The target is a PepSY domain-containing protein from Bradyrhizobium.

Target sequence: MRVTAVAMLISTAASAATVAREDDRERRDAVRRAVEAGDVLPLSQILPRLRGRVAGDVTGIDVERQRGRWRYEFRVIGRDGRVREVYVDARSGEIERIEEK

Starting binder: MSEEEKQEILAKYIAYAIQTIIELYGDDPEELLKAMIALYELYSANVNLEKLRKELEKPYKDDPKLKEIIEKFFEIVEKRRKKQ

Here is the predicted structure of the unmutated complex.
Amino acid sequence: MRVTAVAMLISTAASAATVAREDDRERRDAVRRAVEAGDVLPLSQILPRLRGRVAGDVTGIDVERQRGRWRYEFRVIGRDGRVREVYVDARSGEIERIEEK
Amino acid sequence: MSEEEKQEILAKYIAYAIQTIIELYGDDPEELLKAMIALYELYSANVNLEKLRKELEKPYKDDPKLKEIIEKFFEIVEKRRKKQ
């Protein structure tokens, strides 16, 4: 399924949003290829590792590549209403950092 | 905030997280379903499944393959909730 640039005819803001959306798709395709190649653990293996280490509900997932390494980022909202960002090394599945927001 | 409003917000957040999983694994139905279920199992709150289904199905109503996977997801999670 492909998202098209149909909305780009309206404004400069629409153009910027379309470019950001295409960038996100390319990144996600690269992650998918990395998982298929065995270089990145799939989310189904990563997500259970958060259980017991970070309390709350996962309400956001993002993925980024930095210096050739992949990192999952999870937004977790705790029972106390506090938001935490959890950074997980995608190759090893190890939690690298938990950041309170 | 009312309990109804809290459930609407929670359903939107969870649906957004599942949409990210769909973007990552849309071509791998087995891994997609496993990741969606893993995300659901992390929740400590009792999300309203009718609200979640409504939010999750909304962007994919013209995609019969994803609708089928989403239906399988709800069949599994609804069954698991009853066993609790």

All structures and outcomes here were computed by a model, and none has been checked in the lab.

## Candidate 1: I21N and L39M

Binder I21, in helix 1, packed against target I61, while L39, in helix 2, touched target L47 and V58. Mutating both was predicted to be very harmful, and no reliable pose emerged. A polar asparagine and a longer methionine may fit this hydrophobic surface poorly, though their effects could not be separated.

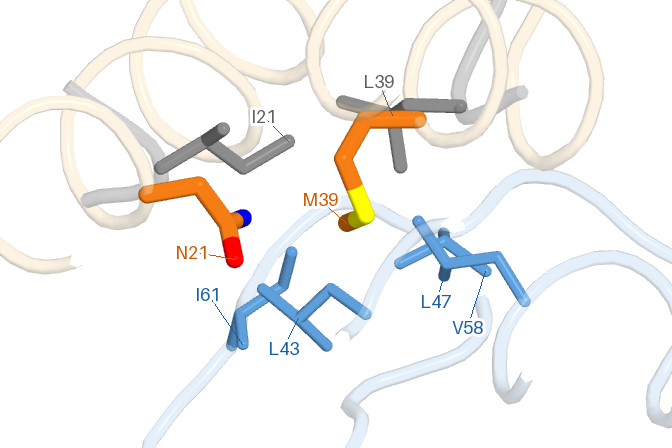
I21N and L39M (old side chains gray, new orange) overlaid on the earlier pose, with target L43, L47, V58 and I61 in blue. Here and below, any dashes link polar atoms that lie close in one sampled model; the text goes by what most predictions agree on, which may be fewer bonds.

## Candidate 2: L24Q and E31D

Binder L24 lay against target V31 and V63. E31, in helix 2, packed on target P42 and hydrogen-bonded to target S44's side chain and backbone. The pair was predicted to be harmful. Both replacements only grazed the target, and binder Y25 lost its hydrogen bond to target Y72. Glutamine may be too polar for the valines, and aspartate too short to bond with the serine.

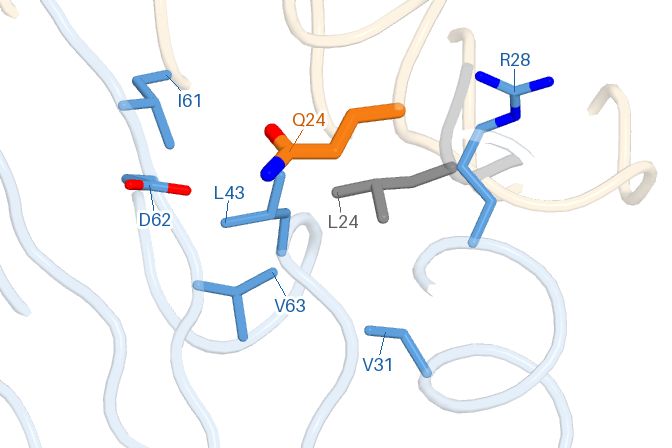
L24Q with target R28, V31, L43, I61, D62 and V63.

## Candidate 3: A45E

A45, in a binder loop, only brushed target D57. Glutamate here was predicted to be very helpful, and this candidate became the running best. E45 made no lasting target contact, so the contacts did not explain the gain.

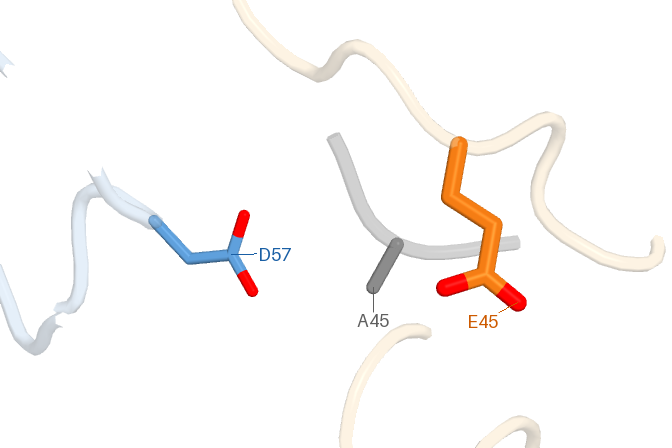
A45E with target D57.

## Candidate 4: L39V

This mutation shortened the binder leucine resting on target L47 and V58. The prediction was that it would be very harmful. The model found no convincing pose, perhaps because valine reaches less far and suits a helix less well. Together with the methionine result, this suggested that leucine's shape mattered.

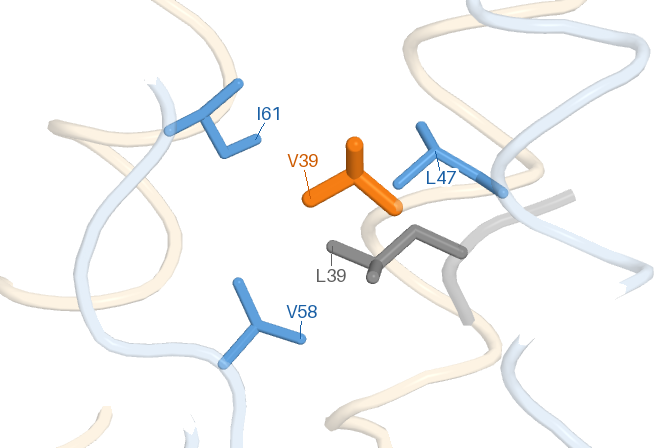
L39V overlaid on the earlier pose, with target L47, V58 and I61.

## Candidate 5: L24Y and Y43W

In the running best, binder L24 touched target V63, while loop residue Y43 packed on target D57 and V58 and hydrogen-bonded to the V58 backbone. Enlarging both was predicted to be harmful. W43 kept those interactions and Y24 added target R28, so the contacts offered no clear explanation.

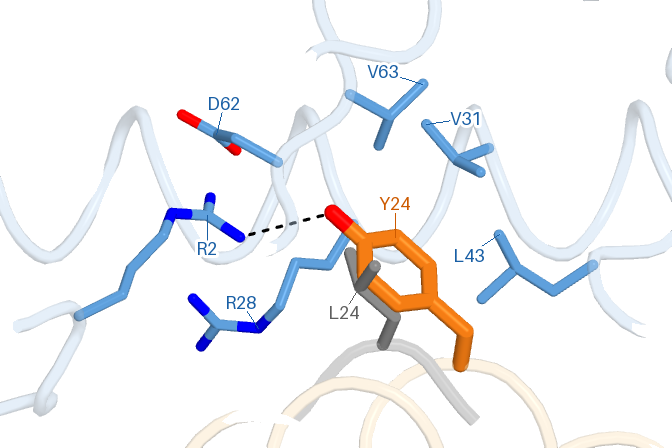
L24Y with target R28, V31, L43, D62 and V63.

## Candidate 6: E41Q

Binder E41, in helix 2, formed a salt bridge and a backbone hydrogen bond with target R51. Removing its charge was predicted to be harmless but no improvement, and the running best stood. Q41 hardly touched the arginine, suggesting that the salt bridge contributed little.

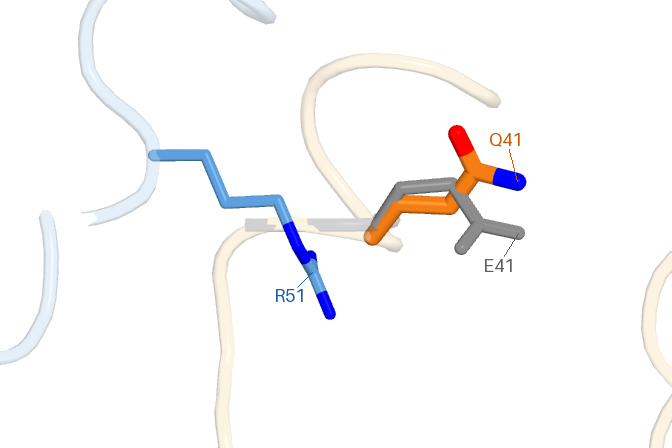
E41Q with target R51.

## Candidate 7: E31T and E41W

These mutations replaced the binder glutamates facing target P42 and S44 (E31) and target R51 (E41). Together they were predicted to be very harmful, leaving no dependable pose. Threonine probably could not reproduce E31's hydrogen bonds, although the bulky tryptophan may also have interfered.

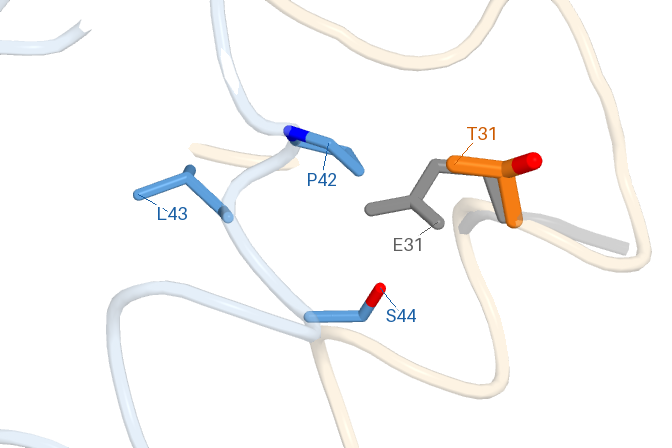
E31T overlaid on the earlier pose, with target P42, L43 and S44.

## Candidate 8: A35G

Binder A35, in helix 2, sat against target S44. Losing just its methyl group was predicted to be very harmful. G35 made only faint contact, binder E31 lost its bond to the target S44 backbone, and binder A38 left target P48. Glycine likely loosened both the packing and the helix.

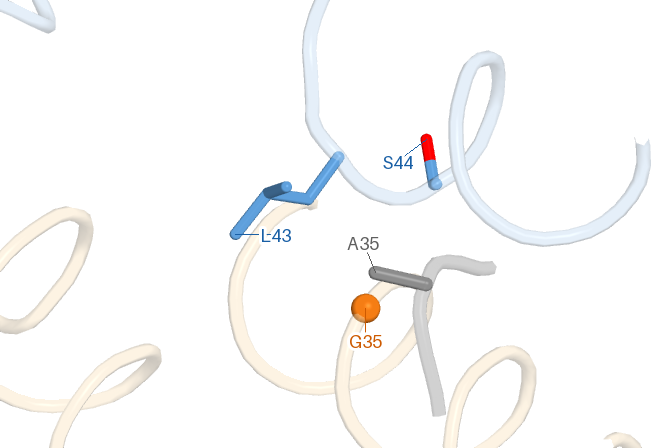
A35G with target L43 and S44.

## Candidate 9: Y43Q

Binder Y43 packed on target D57 and V58 and bonded to the latter's backbone. Glutamine was predicted to be harmless, about level with the running best, and was not carried forward. It kept the D57 contact and the hydrogen bond, while binder L10 and S44 gained contacts with target D57. The aromatic ring appeared dispensable.

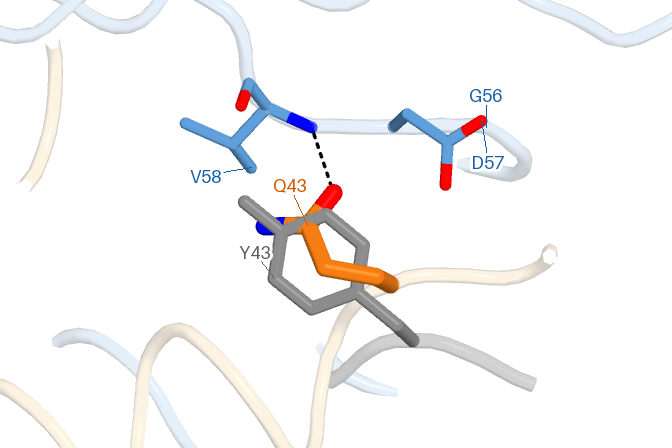
Y43Q with target G56, D57 and V58.

## Candidate 10: Y13M and E31V

Binder Y13, in helix 1, covered target T59 and I77, and E31 engaged target P42 and S44. For this pair the prediction was very harmful, with no trustworthy pose. Methionine lacks tyrosine's flat ring and valine's side chain cannot hydrogen-bond, so either might have been responsible.

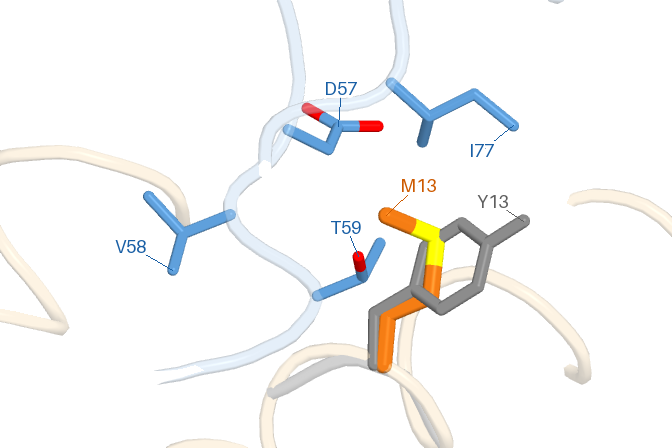
Y13M overlaid on the earlier pose, with target D57, V58, T59 and I77.

## Candidate 11: Y43A and N46T

In the binder loop, Y43 held target D57 and V58, whereas N46 had no stable partner. The combination was predicted to be harmful. A43 still touched target D57 but lost the packing and hydrogen bond to V58, and T46 merely skimmed target D57 and R79. Since glutamine had kept that bond and been tolerated, its loss was a plausible cause.

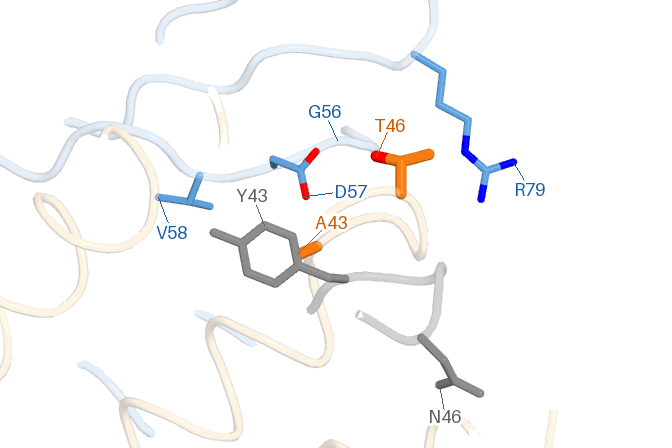
Y43A and N46T with target G56, D57, V58 and R79.

## Candidate 12: T20N and S44P

Binder T20, in helix 1, packed on target I61, and loop residue S44 lightly touched target R79. These mutations were predicted to be helpful and joined A45E in the running best. N20 kept the packing and added a hydrogen bond to the I61 backbone, while P44 had no steady target contact. An amide suits a strand's exposed backbone, and proline may have stiffened the loop, but neither was tried alone.

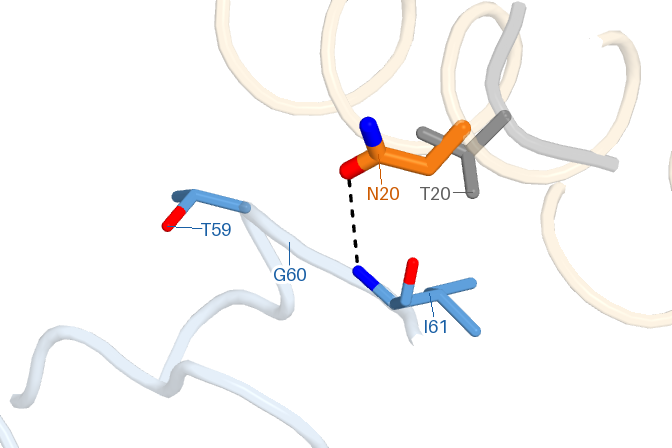
T20N with target T59, G60 and I61.

## Candidate 13: A38E and E41D

In helix 2, binder A38 touched target L47 and P48, while E41 by now barely reached target R51. The pair was predicted to be helpful, giving a new running best. E38 kept both contacts and extended to target S44, which binder E31 now also packed against. D41 stayed marginal. Fuller coverage of the target helix may explain the gain, though the mutations shared the credit.

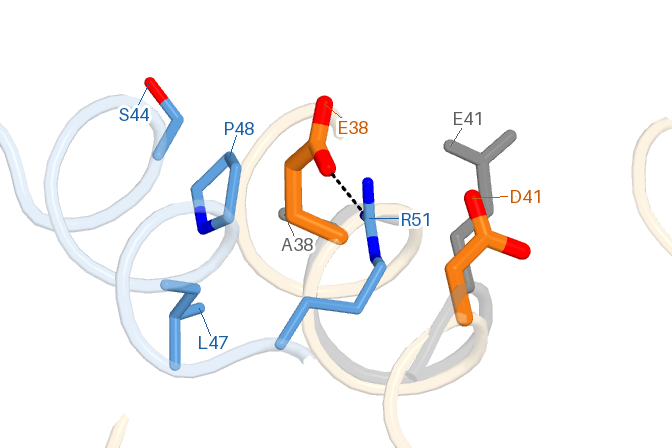
A38E and E41D with target S44, L47, P48 and R51.

## Candidate 14: E31V

Binder E31 now packed on target P42 and S44, bonding to the L43 and S44 backbones and the S44 side chain. Valine alone was predicted to be very harmful, and no credible pose remained. Glutamate probably caps the start of this target helix, a job requiring both reach and hydrogen-bond acceptors. That fitted the aspartate and threonine results, and meant candidate 10 said little about Y13M.

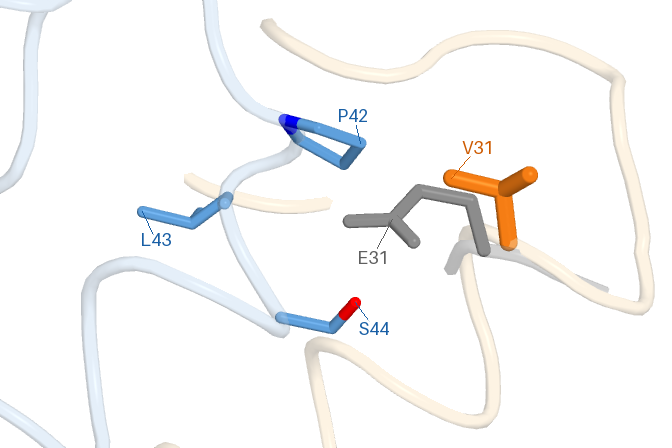
E31V overlaid on the earlier pose, with target P42, L43 and S44.

## Candidate 15: L24F and E45Y

Binder L24 rested on target D62 and V63, and E45 had no consistent contact. Installing aromatics at both was predicted to be very harmful. F24 additionally reached target L43 and Y72, and Y45 packed on and hydrogen-bonded to target D57. However, binder Y13, A17 and Y25 lost their packing on target I77, I61 and V31, respectively. The extra bulk may have unseated helix 1, or giving up the beneficial E45 may have been costly.

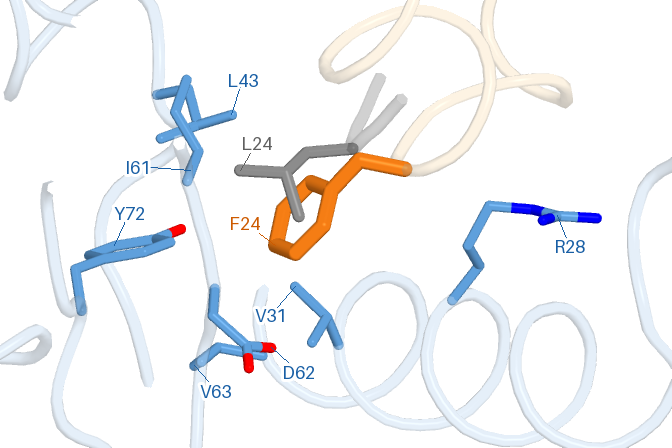
L24F with target R28, V31, L43, I61, D62, V63 and Y72.

## Candidate 16: Y25P and D41E

Binder Y25, in helix 1, packed on target V31 and L43 and hydrogen-bonded to target Y72 and the L43 backbone. D41 grazed target R51. This combination was predicted to be very harmful. The pose shifted, P25 touched only target R28 and V31, and binder Y13 left target T59 and I77. E41 regained a backbone bond to R51. Proline was the likelier culprit, since it removes tyrosine's hydrogen bonds and disrupts helices.

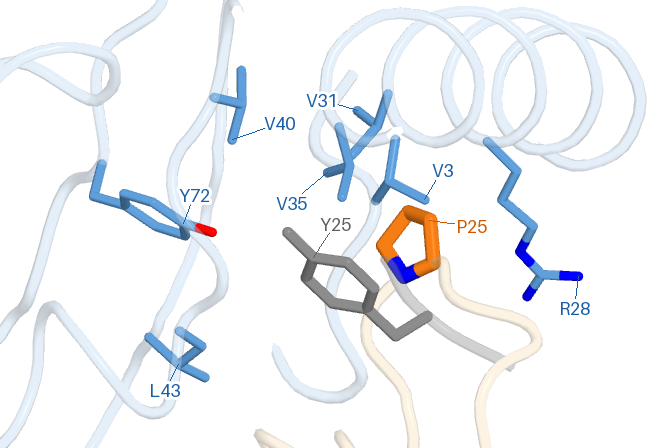
Y25P with target R28, V31, V35, V40, L43 and Y72.

## What the predictions favored

The best design was candidate 13, carrying T20N, A38E, E41D, S44P and A45E. It had a confidently modelled interface and was predicted to be far better than the start.

Final binder: MSEEEKQEILAKYIAYAIQNIIELYGDDPEELLKAMIELYDLYPENVNLEKLRKELEKPYKDDPKLKEIIEKFFEIVEKRRKKQ

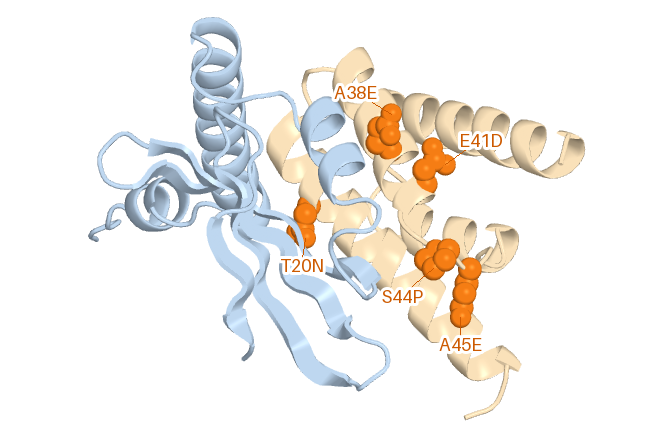
The final complex, with the target pale blue, the binder pale orange and the mutated side chains as orange spheres.

Along the target helix beginning near L43, the predictions favored glutamate at binder position 31 for hydrogen bonding, alanine at 35 for close packing, and leucine at 39 against target L47 and V58. Along the target strand, the best design placed binder Y13, A17, I21 and L24 in packing contacts and N20 at the I61 backbone, with Y25 bonding to target L43 and Y72. Binder position 43 accepted tyrosine or glutamine, both bonding to the target V58 backbone, and glutamate was favored at 45 for unclear reasons. Binder N20, E38, D41 and P44 were supported only as members of pairs.

The predictions argued against shortening E31 or L39 and against glycine at 35. With less certainty, because these came in pairs, they also disfavored asparagine at 21, polar or aromatic residues at 24, and proline at 25. A salt bridge to target R51 appeared optional.